The target was a lactoylglutathione lyase-like lyase from Pseudomonadota.

Target sequence: MTSPNAVHHIAISTADMKSQIAFFTDVLGMSLTGLFWMHGVPNAWHAFLAMGDASFSFVFIPGNEEKETVMGHTHAGTGAGSSAPGTMQHIAFNVDTMEDLLNMRDRIRSRGVPVFGPLDHGLCHSIYFAGPEHLTLEVATNDCVEHPLDSEGTWIDQDVVDLAGISPEELEQFVHPADFNGQNGAVRQPEYDATKPHLGYPKEAYPIMLKMPDSEFKTRPEDREPPGLTQPK

Starting minibinder: SFDYLSDEEYQEIKEAFIEKLEELGIDTAGQPVHLYFLVFLYWAKGRGDPLEVSDEEMEEFIEKYVLPHAKEVEERRKR

Folding the sequences together gives this model.
């Protein structure tokens, strides 16, 4: 089956990198694993924090310091809050056991952060808290769950399927997506259509980028080298 | 990358491109400069030898493919 198998990293904008790093390390116990200039984007920089085999990343792009949080638009504020479509409503970090969840609640509280929960959602147990810059954060576990999420329709409510306008045929395709194997060689780039969702690269340059062969995106060593500390490697 | 360019040639063209952006008053902070440069090299290769690109040709690229977006980003910063 050709599909993603894990989150590699999630990147969040920040205007206060130090506060974010301090929160994720001291309050959540995540280790700082990278802090460096973003290659190819002058004056932009980012941090990487370990989250199991994945990373949680903070990015500063010049201009971030001029953006404001707008509750109900840029931020949902709670797991039940409204926000602009396509924004991150919240994020839930994983722990393996109920004991781990309660230990995380204690850890977070010990650092002066109020924590709501645990709540039993049936499919998981969750605690909720706020991070710097009004991040809506959650820690959840699948431990002590009688009815986990599955491929058997346990958590598929037909009334909601109907509300969403999903036909039985579409539902079957969503639960069991078709495979892709690529036996017929590389797929050609689709025709660019500016009226469809697309990345926000420069309007004039983006169509050129889409036609560039892979060889035109190879980087030189200086574009991919780690930063020097006191001794280059 | 462009295999026919040495690392030194590549870096020299890159530095010249970045300097030209600044000469034209483009604030490069937060801009996708490396991507602009890769697209520039590809564009120049399609027109001839990137090592022989004149200042006028480089400015042509920047005015057409870079400046509209850079001005849009700058205006978004001003409220």
């Amino acid at each position: 089956m050709t599909s993603p198998n894990a989150v590699h990293h999630i990147a969040i904008s920040t205007a206060d990198m130090k506060s974010q790093i301090a929160f994720f390390t001291d309050v959540l116990g995540m280790s700082l694993t990278g802090l460096f200039w973003m290659h190819g984007v002058p004056n932009a920089w980012h941090a990487f924090l370990a989250m199991g085999d994945a990373s949680f990343s903070f990015v500063f792009i010049p201009g971030n310091e001029e953006k404001e949080t707008v509750m109900g638009h840029t931020h949902a504020g709670t797991g039940a809050g409204s926000s602009a479509p396509g924004t991150m409503q919240h994020i839930a970090f994983n722990v393996d056991t109920m004991e781990d969840l309660l230990n995380m609640r204690d850890r977070i509280r010990s650092r002066g952060v109020p924590v709501f929960g645990p709540l039993d959602h049936g499919l998981c147990h969750s605690i909720y808290f706020a991070g710097p810059e009004h991040l809506t954060l959650e820690v959840a576990t699948n431990d002590c769950v009688e009815h986990p999420l599955d491929s058997e329709g346990t958590w598929i409510d037909q009334d909601v399927v109907d509300l969403a306008g999903i036909s039985p045929e579409e539902l079957e395709q969503f639960v069991h997506p078709a495979d892709f194997n690529g036996q017929n060689g590389a797929v050609r780039q689709p025709e660019y259509d500016a009226t469809k969702p697309h990345l926000g690269y420069p309007k004039e340059a983006y169509p050129i980028m889409l036609k560039m062969p892979d060889s035109e995106f190879k980087t030189r060593p200086e574009d991919r080298e780690p930063p020097g500390l006191t001794q280059p490697k | 990358s462009f295999d026919y360019l040495s690392d030194e040639e590549y870096q020299e063209i890159k530095e010249a491109f970045i300097e030209k952006l600044e000469e034209l008053g483009i604030d490069t902070a937060g801009q996708p400069v490396h991507l602009y440069f890769l697209v520039f090299l590809y564009w120049a290769k399609g027109r001839g030898d990137p090592l022989e690109v004149s200042d006028e040709e480089m400015e042509e690229f920047i005015e057409k493919y870079v400046l509209p977006h850079a001005k849009e980003v700058e205006e978004r910063r001003k409220r």

All structures and outcomes here were computed by a model, and none was measured in the lab.

## Mutant 1

F2→I + Y10→Q changed the binder's opening loop and first helix. F2 had rested against target E216, with a backbone hydrogen bond to target R220, which Y10 also touched. The model rated the mutant less likely to bind than the start, which remained the running best. Q10 still met R220, but I2 lay against target K218 instead, and the lost hydrogen bond may explain the drop.

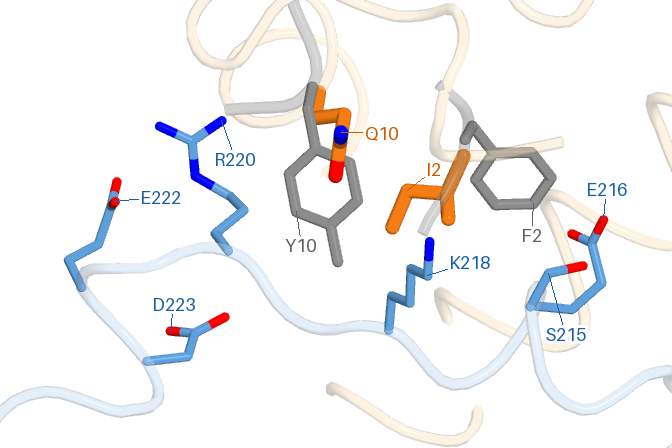
F2→I + Y10→Q near target E216, K218 and R220, with old side chains gray, new ones orange and target residues blue. Only one of the repeated predictions is pictured each time, with dashes for its possible hydrogen bonds; the description keeps to bonds found in a majority of the models.

## Mutant 2

In L35→V + R76→K, the leucine had contacted target Y201 and M209, while the arginine only grazed target K67. Predicted binding was essentially unchanged, and neither mutation was kept. V35 retained both partners and added target P202, and K76 made a backbone hydrogen bond to K67. Position 35 apparently tolerated a smaller side chain.

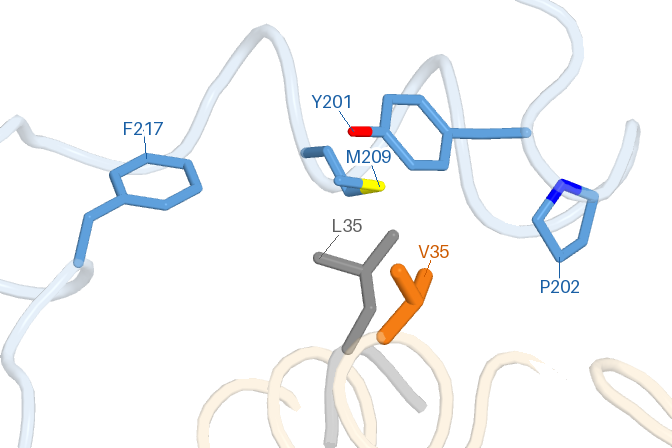
L35→V beside target Y201, P202 and M209.

## Mutant 3

T28→K + P32→A + V39→Y replaced two loop residues that skimmed target G40 to P42, and a valine seated against target I208 and M209. By the model, binding became far less likely. The binder could not be placed reliably, leaving no new contacts to interpret. Tyrosine may have crowded the hydrophobic patch, though the loop mutations could also be responsible.

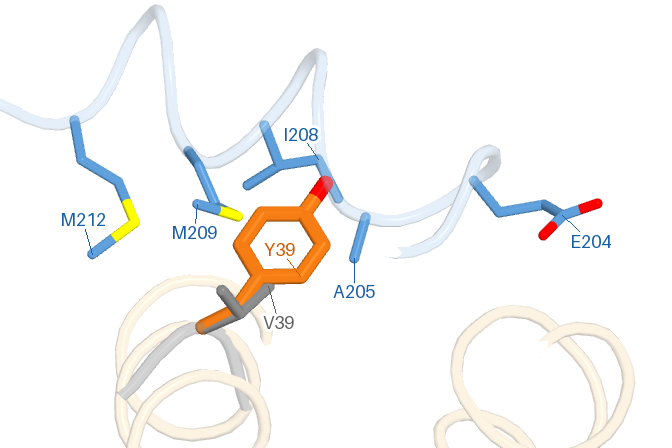
V39→Y overlaid on the earlier design's pose, near target I208, M209 and M212.

## Mutant 4

V39→A + Y65→F + H69→Y altered the same valine and two residues of the binder's third helix. Y65 had lain along target E204, A205 and I208, and H69 against target P202. This mutant was far less likely to bind, according to the model, and its position on the target was uncertain. Alanine perhaps left the hydrophobic patch underfilled, but its effect was not isolated.

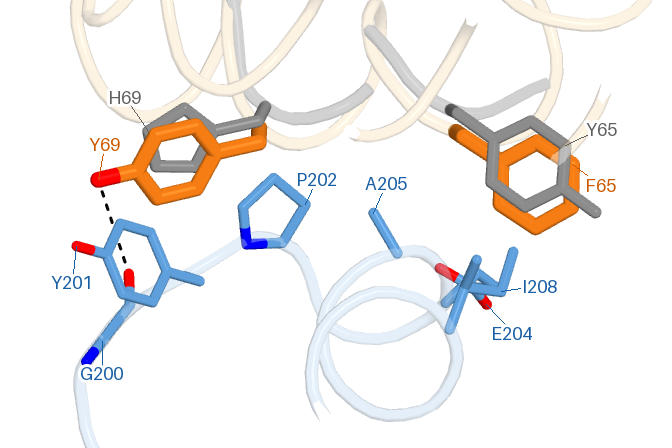
Y65→F + H69→Y with target P202, E204, A205 and I208.

## Mutant 5

Before Q31→D + L38→I + K64→P, binder L38 had leaned on target F217, while Q31 brushed target G40 to P42 and K64 brushed target E204. The predicted likelihood of binding fell sharply, and no dependable complex emerged. Proline may have disrupted the third helix, or isoleucine may have fitted F217 poorly.

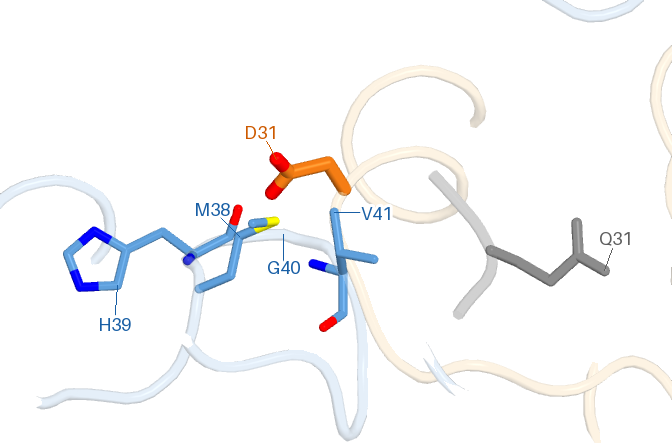
Q31→D superimposed on the earlier pose, beside target H39, G40 and V41.

## Mutant 6

F2→H + L5→I changed two binder loop residues that both had backbone hydrogen bonds to target R220, with F2 also touching target E216. The model judged this mutant more likely to bind, and it became the running best. Both backbone bonds survived, and H2 added hydrogen bonds to R220 and the backbone of target K218. Binder D3 gained a salt bridge to K218, while P32 and L35 reached target Y201 and F217, respectively. Histidine's polar ring plausibly secured the loop, although I5 may have contributed.

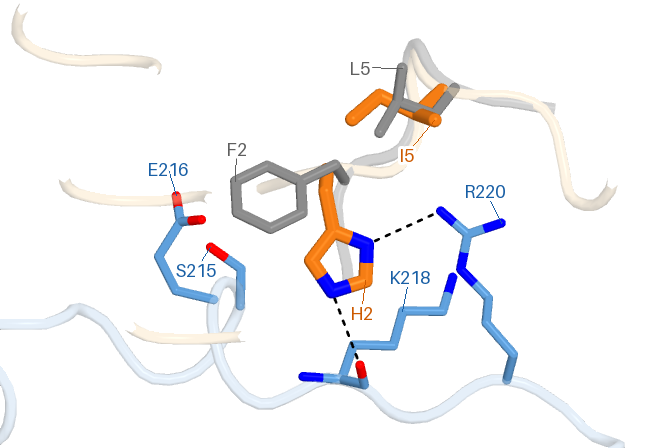
F2→H + L5→I alongside target E216, K218 and R220.

## Mutant 7

F40→Y + V53→M + V66→L replaced binder residues that had no consistent contact with the target. Binding was predicted to be far more likely, and all three mutations joined the running best. L66 just reached target P202 and A205, Y40 and M53 stayed off the interface, and binder S1 lost a backbone hydrogen bond to target S215. These contacts did not explain the gain; better packing within the binder is one possibility.

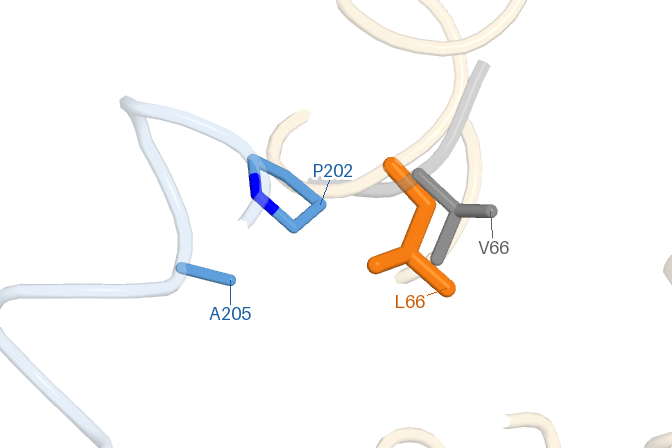
V66→L near target P202 and A205.

## Mutant 8

G30→A + Y65→H exchanged a glycine whose backbone was hydrogen-bonded to that of target P42, and the tyrosine covering target E204, A205 and I208. The model found binding much less likely than for the running best. H65 kept those partners and added a hydrogen bond to the E204 backbone, but A30 lost the P42 bond and only grazed target I61. The loop may need a shape that glycine adopts more easily, though histidine could share the blame.

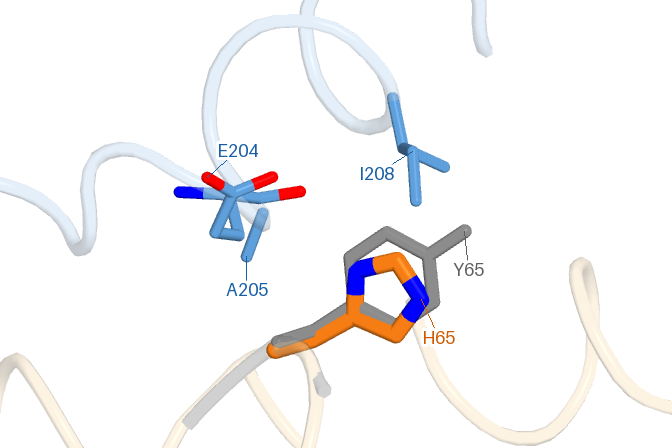
Y65→H with target E204, A205 and I208.

## Mutant 9

Next came I5→D + A29→W + L35→P. Binder I5 had a backbone hydrogen bond to target R220, A29 sat against target N43 and P62, and L35 met target Y201, M209 and F217. The mutant was far less likely to bind, by the model, which found no convincing placement. Proline could have distorted the second helix, and tryptophan may have been too bulky for alanine's site.

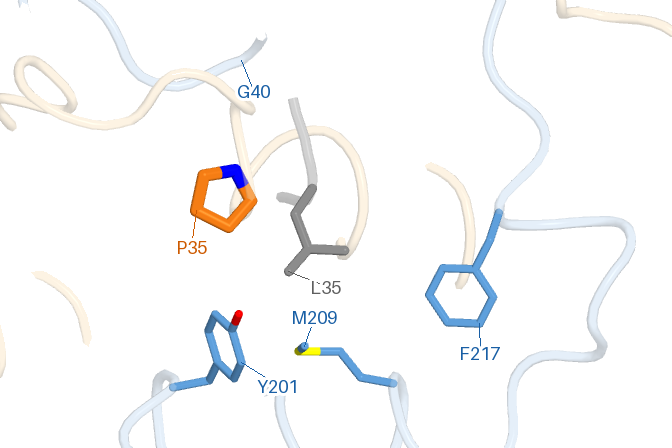
L35→P overlaid on the earlier pose, near target Y201, M209 and F217.

## Mutant 10

D7→Y + H34→Q + Y65→P involved all three binder helices. D7 had formed a salt bridge with target R220, H34 had contacted target G40, T219 and D223, and Y65 had covered target E204, A205 and I208. Modelled binding became far less likely. Q34 preserved the hydrogen bonds to G40 and D223, but Y7 traded the salt bridge for contact with target E222, and P65 lost I208. Those losses, and proline's strain on a helix, probably outweighed new hydrogen bonds from binder S1 and Q11.

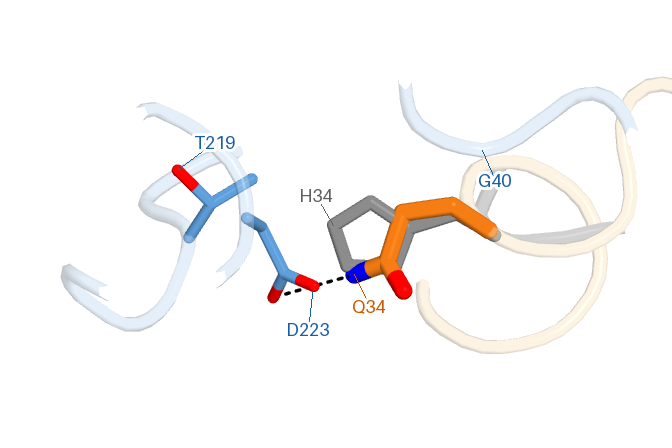
H34→Q among target G40, T219 and D223.

## Mutant 11

In A16→G + L35→K + P68→S, the alanine had no lasting target contact, the leucine touched target Y201, M209 and F217, and the proline touched target E204. The prediction made this mutant more likely to bind, so it became the running best. K35 kept only Y201, and neither G16 nor S68 held a target contact. Binder H69 gained Y201 and R77 gained target P62, while H34 lost target T219. Removing proline may have let the third helix settle, but no single mutation could be credited.

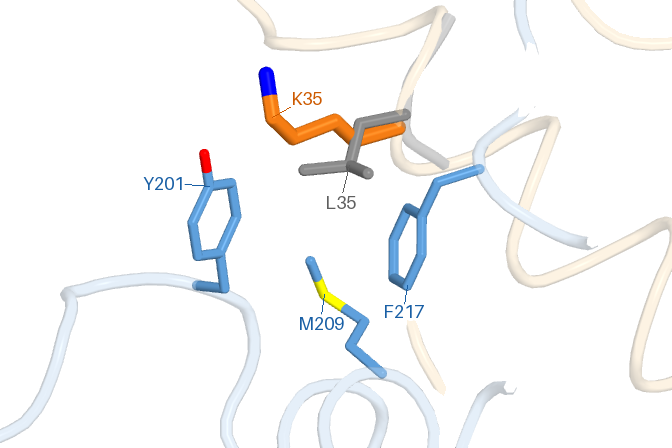
L35→K beside target Y201, M209 and F217.

## Mutant 12

D3→Y + Y42→R + L66→Q replaced the aspartate paired with target K218, the tyrosine spanning target I208, M212, P213 and E216, and the leucine against target P202. The model considered binding far less likely and gave no trustworthy arrangement. Losing a salt bridge while bringing polar groups onto largely nonpolar surface was a plausible cause.

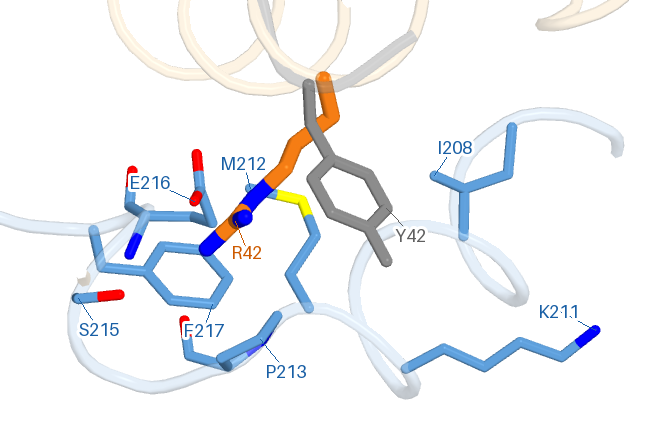
Y42→R superimposed on the earlier pose, near target I208, M212, P213 and E216.

## Mutant 13

Before K35→I + Y36→Q + Y65→L, binder K35 had touched target Y201, Y36 had touched target P202, and Y65 had lain over target E204, A205 and I208. The predicted chance of binding dropped steeply, with the binder's placement unresolved. Since position 35 had accepted leucine, valine and lysine, losing the aromatic rings seemed the likelier reason.

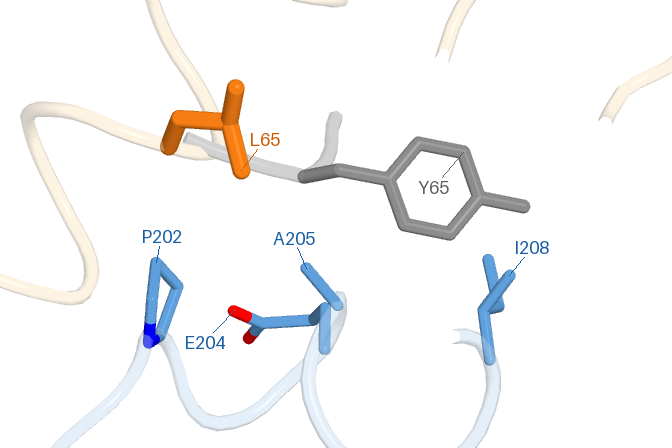
Y65→L overlaid on the earlier pose, with target E204, A205 and I208.

## Mutant 14

Y10→W + R77→E changed the tyrosine against target R220 and the arginine against target P62 and G63. This pair was much less likely to bind in the model, and no reliable contacts could be read. The larger ring may have crowded R220, or the charge reversal may have been unfavorable.

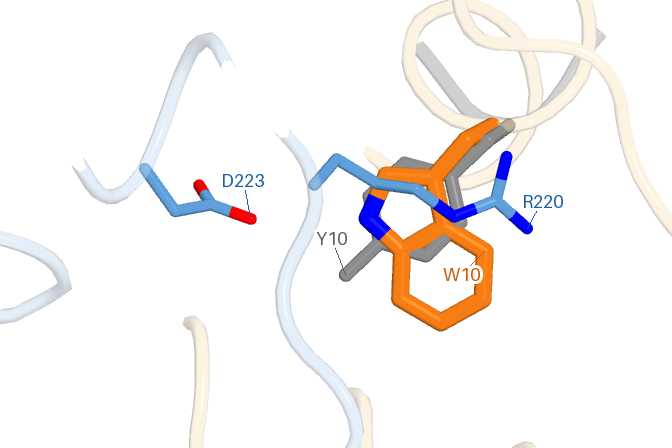
Y10→W superimposed on the earlier pose, beside target R220 and D223.

## Mutant 15

In H2→Q + I5→L + H69→W, binder H2 had engaged target E216, K218 and R220, and I5 had a backbone hydrogen bond to R220. H69 had touched target Y201 and P202 and hydrogen-bonded to the target G200 backbone. By the model, the mutant was far less likely to bind. L5 kept its bond, but Q2 lost hold of the target, binder D3 lost its K218 salt bridge, and W69 retained only P202. Losing the histidines' hydrogen bonds probably cost more than a new one between binder S68 and target E204 returned.

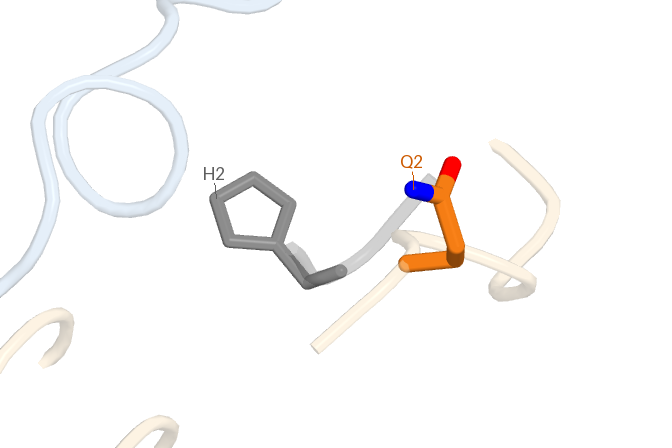
H2→Q, with the old binder overlaid on the new pose.

## The overall best

Mutant 11 was the overall best, predicted to be far more likely to bind than the start, with a confidently modelled interface. It carried F2→H + L5→I + A16→G + L35→K + F40→Y + V53→M + V66→L + P68→S.

Final sequence: SHDYISDEEYQEIKEGFIEKLEELGIDTAGQPVHKYFLVYLYWAKGRGDPLEMSDEEMEEFIEKYLLSHAKEVEERRKR

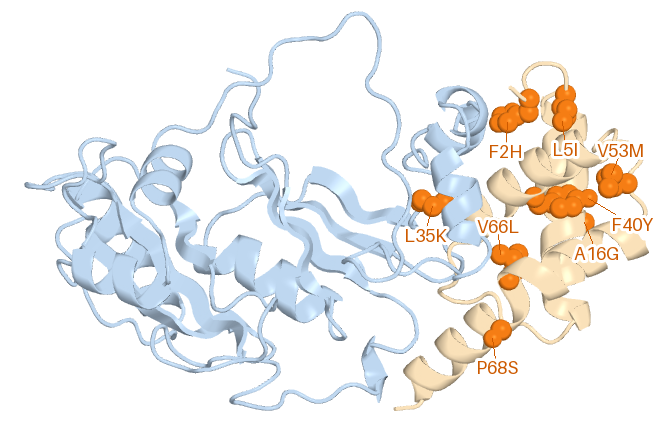
The final complex, with the target pale blue, the binder pale orange and side chains that differ from the start as orange spheres.

## What the target wants

The predictions favored nonpolar and aromatic side chains over target Y201 to F217: compact V39, leucines at binder positions 38 and 66, and tyrosines at 36, 42 and 65. They favored complementary charges beside that patch, with binder D3, D7, K14 and K45 meeting target K218, R220, D223 and E216, respectively. Binder H2 and H69 supplied rings that both packed and hydrogen-bonded, while G30, V33 and H34 paired with the target backbone at G40 and P42. Binder position 35 was more permissive, and mutations largely outside the interface brought the biggest predicted gain.

Because mutations came in groups, the warnings are inferences. The predictions argued against new prolines in the binder's helices, extra bulk at 10, 29 or 30, resizing V39, and replacing the interface tyrosines, H2, H69 or the salt-bridging aspartates.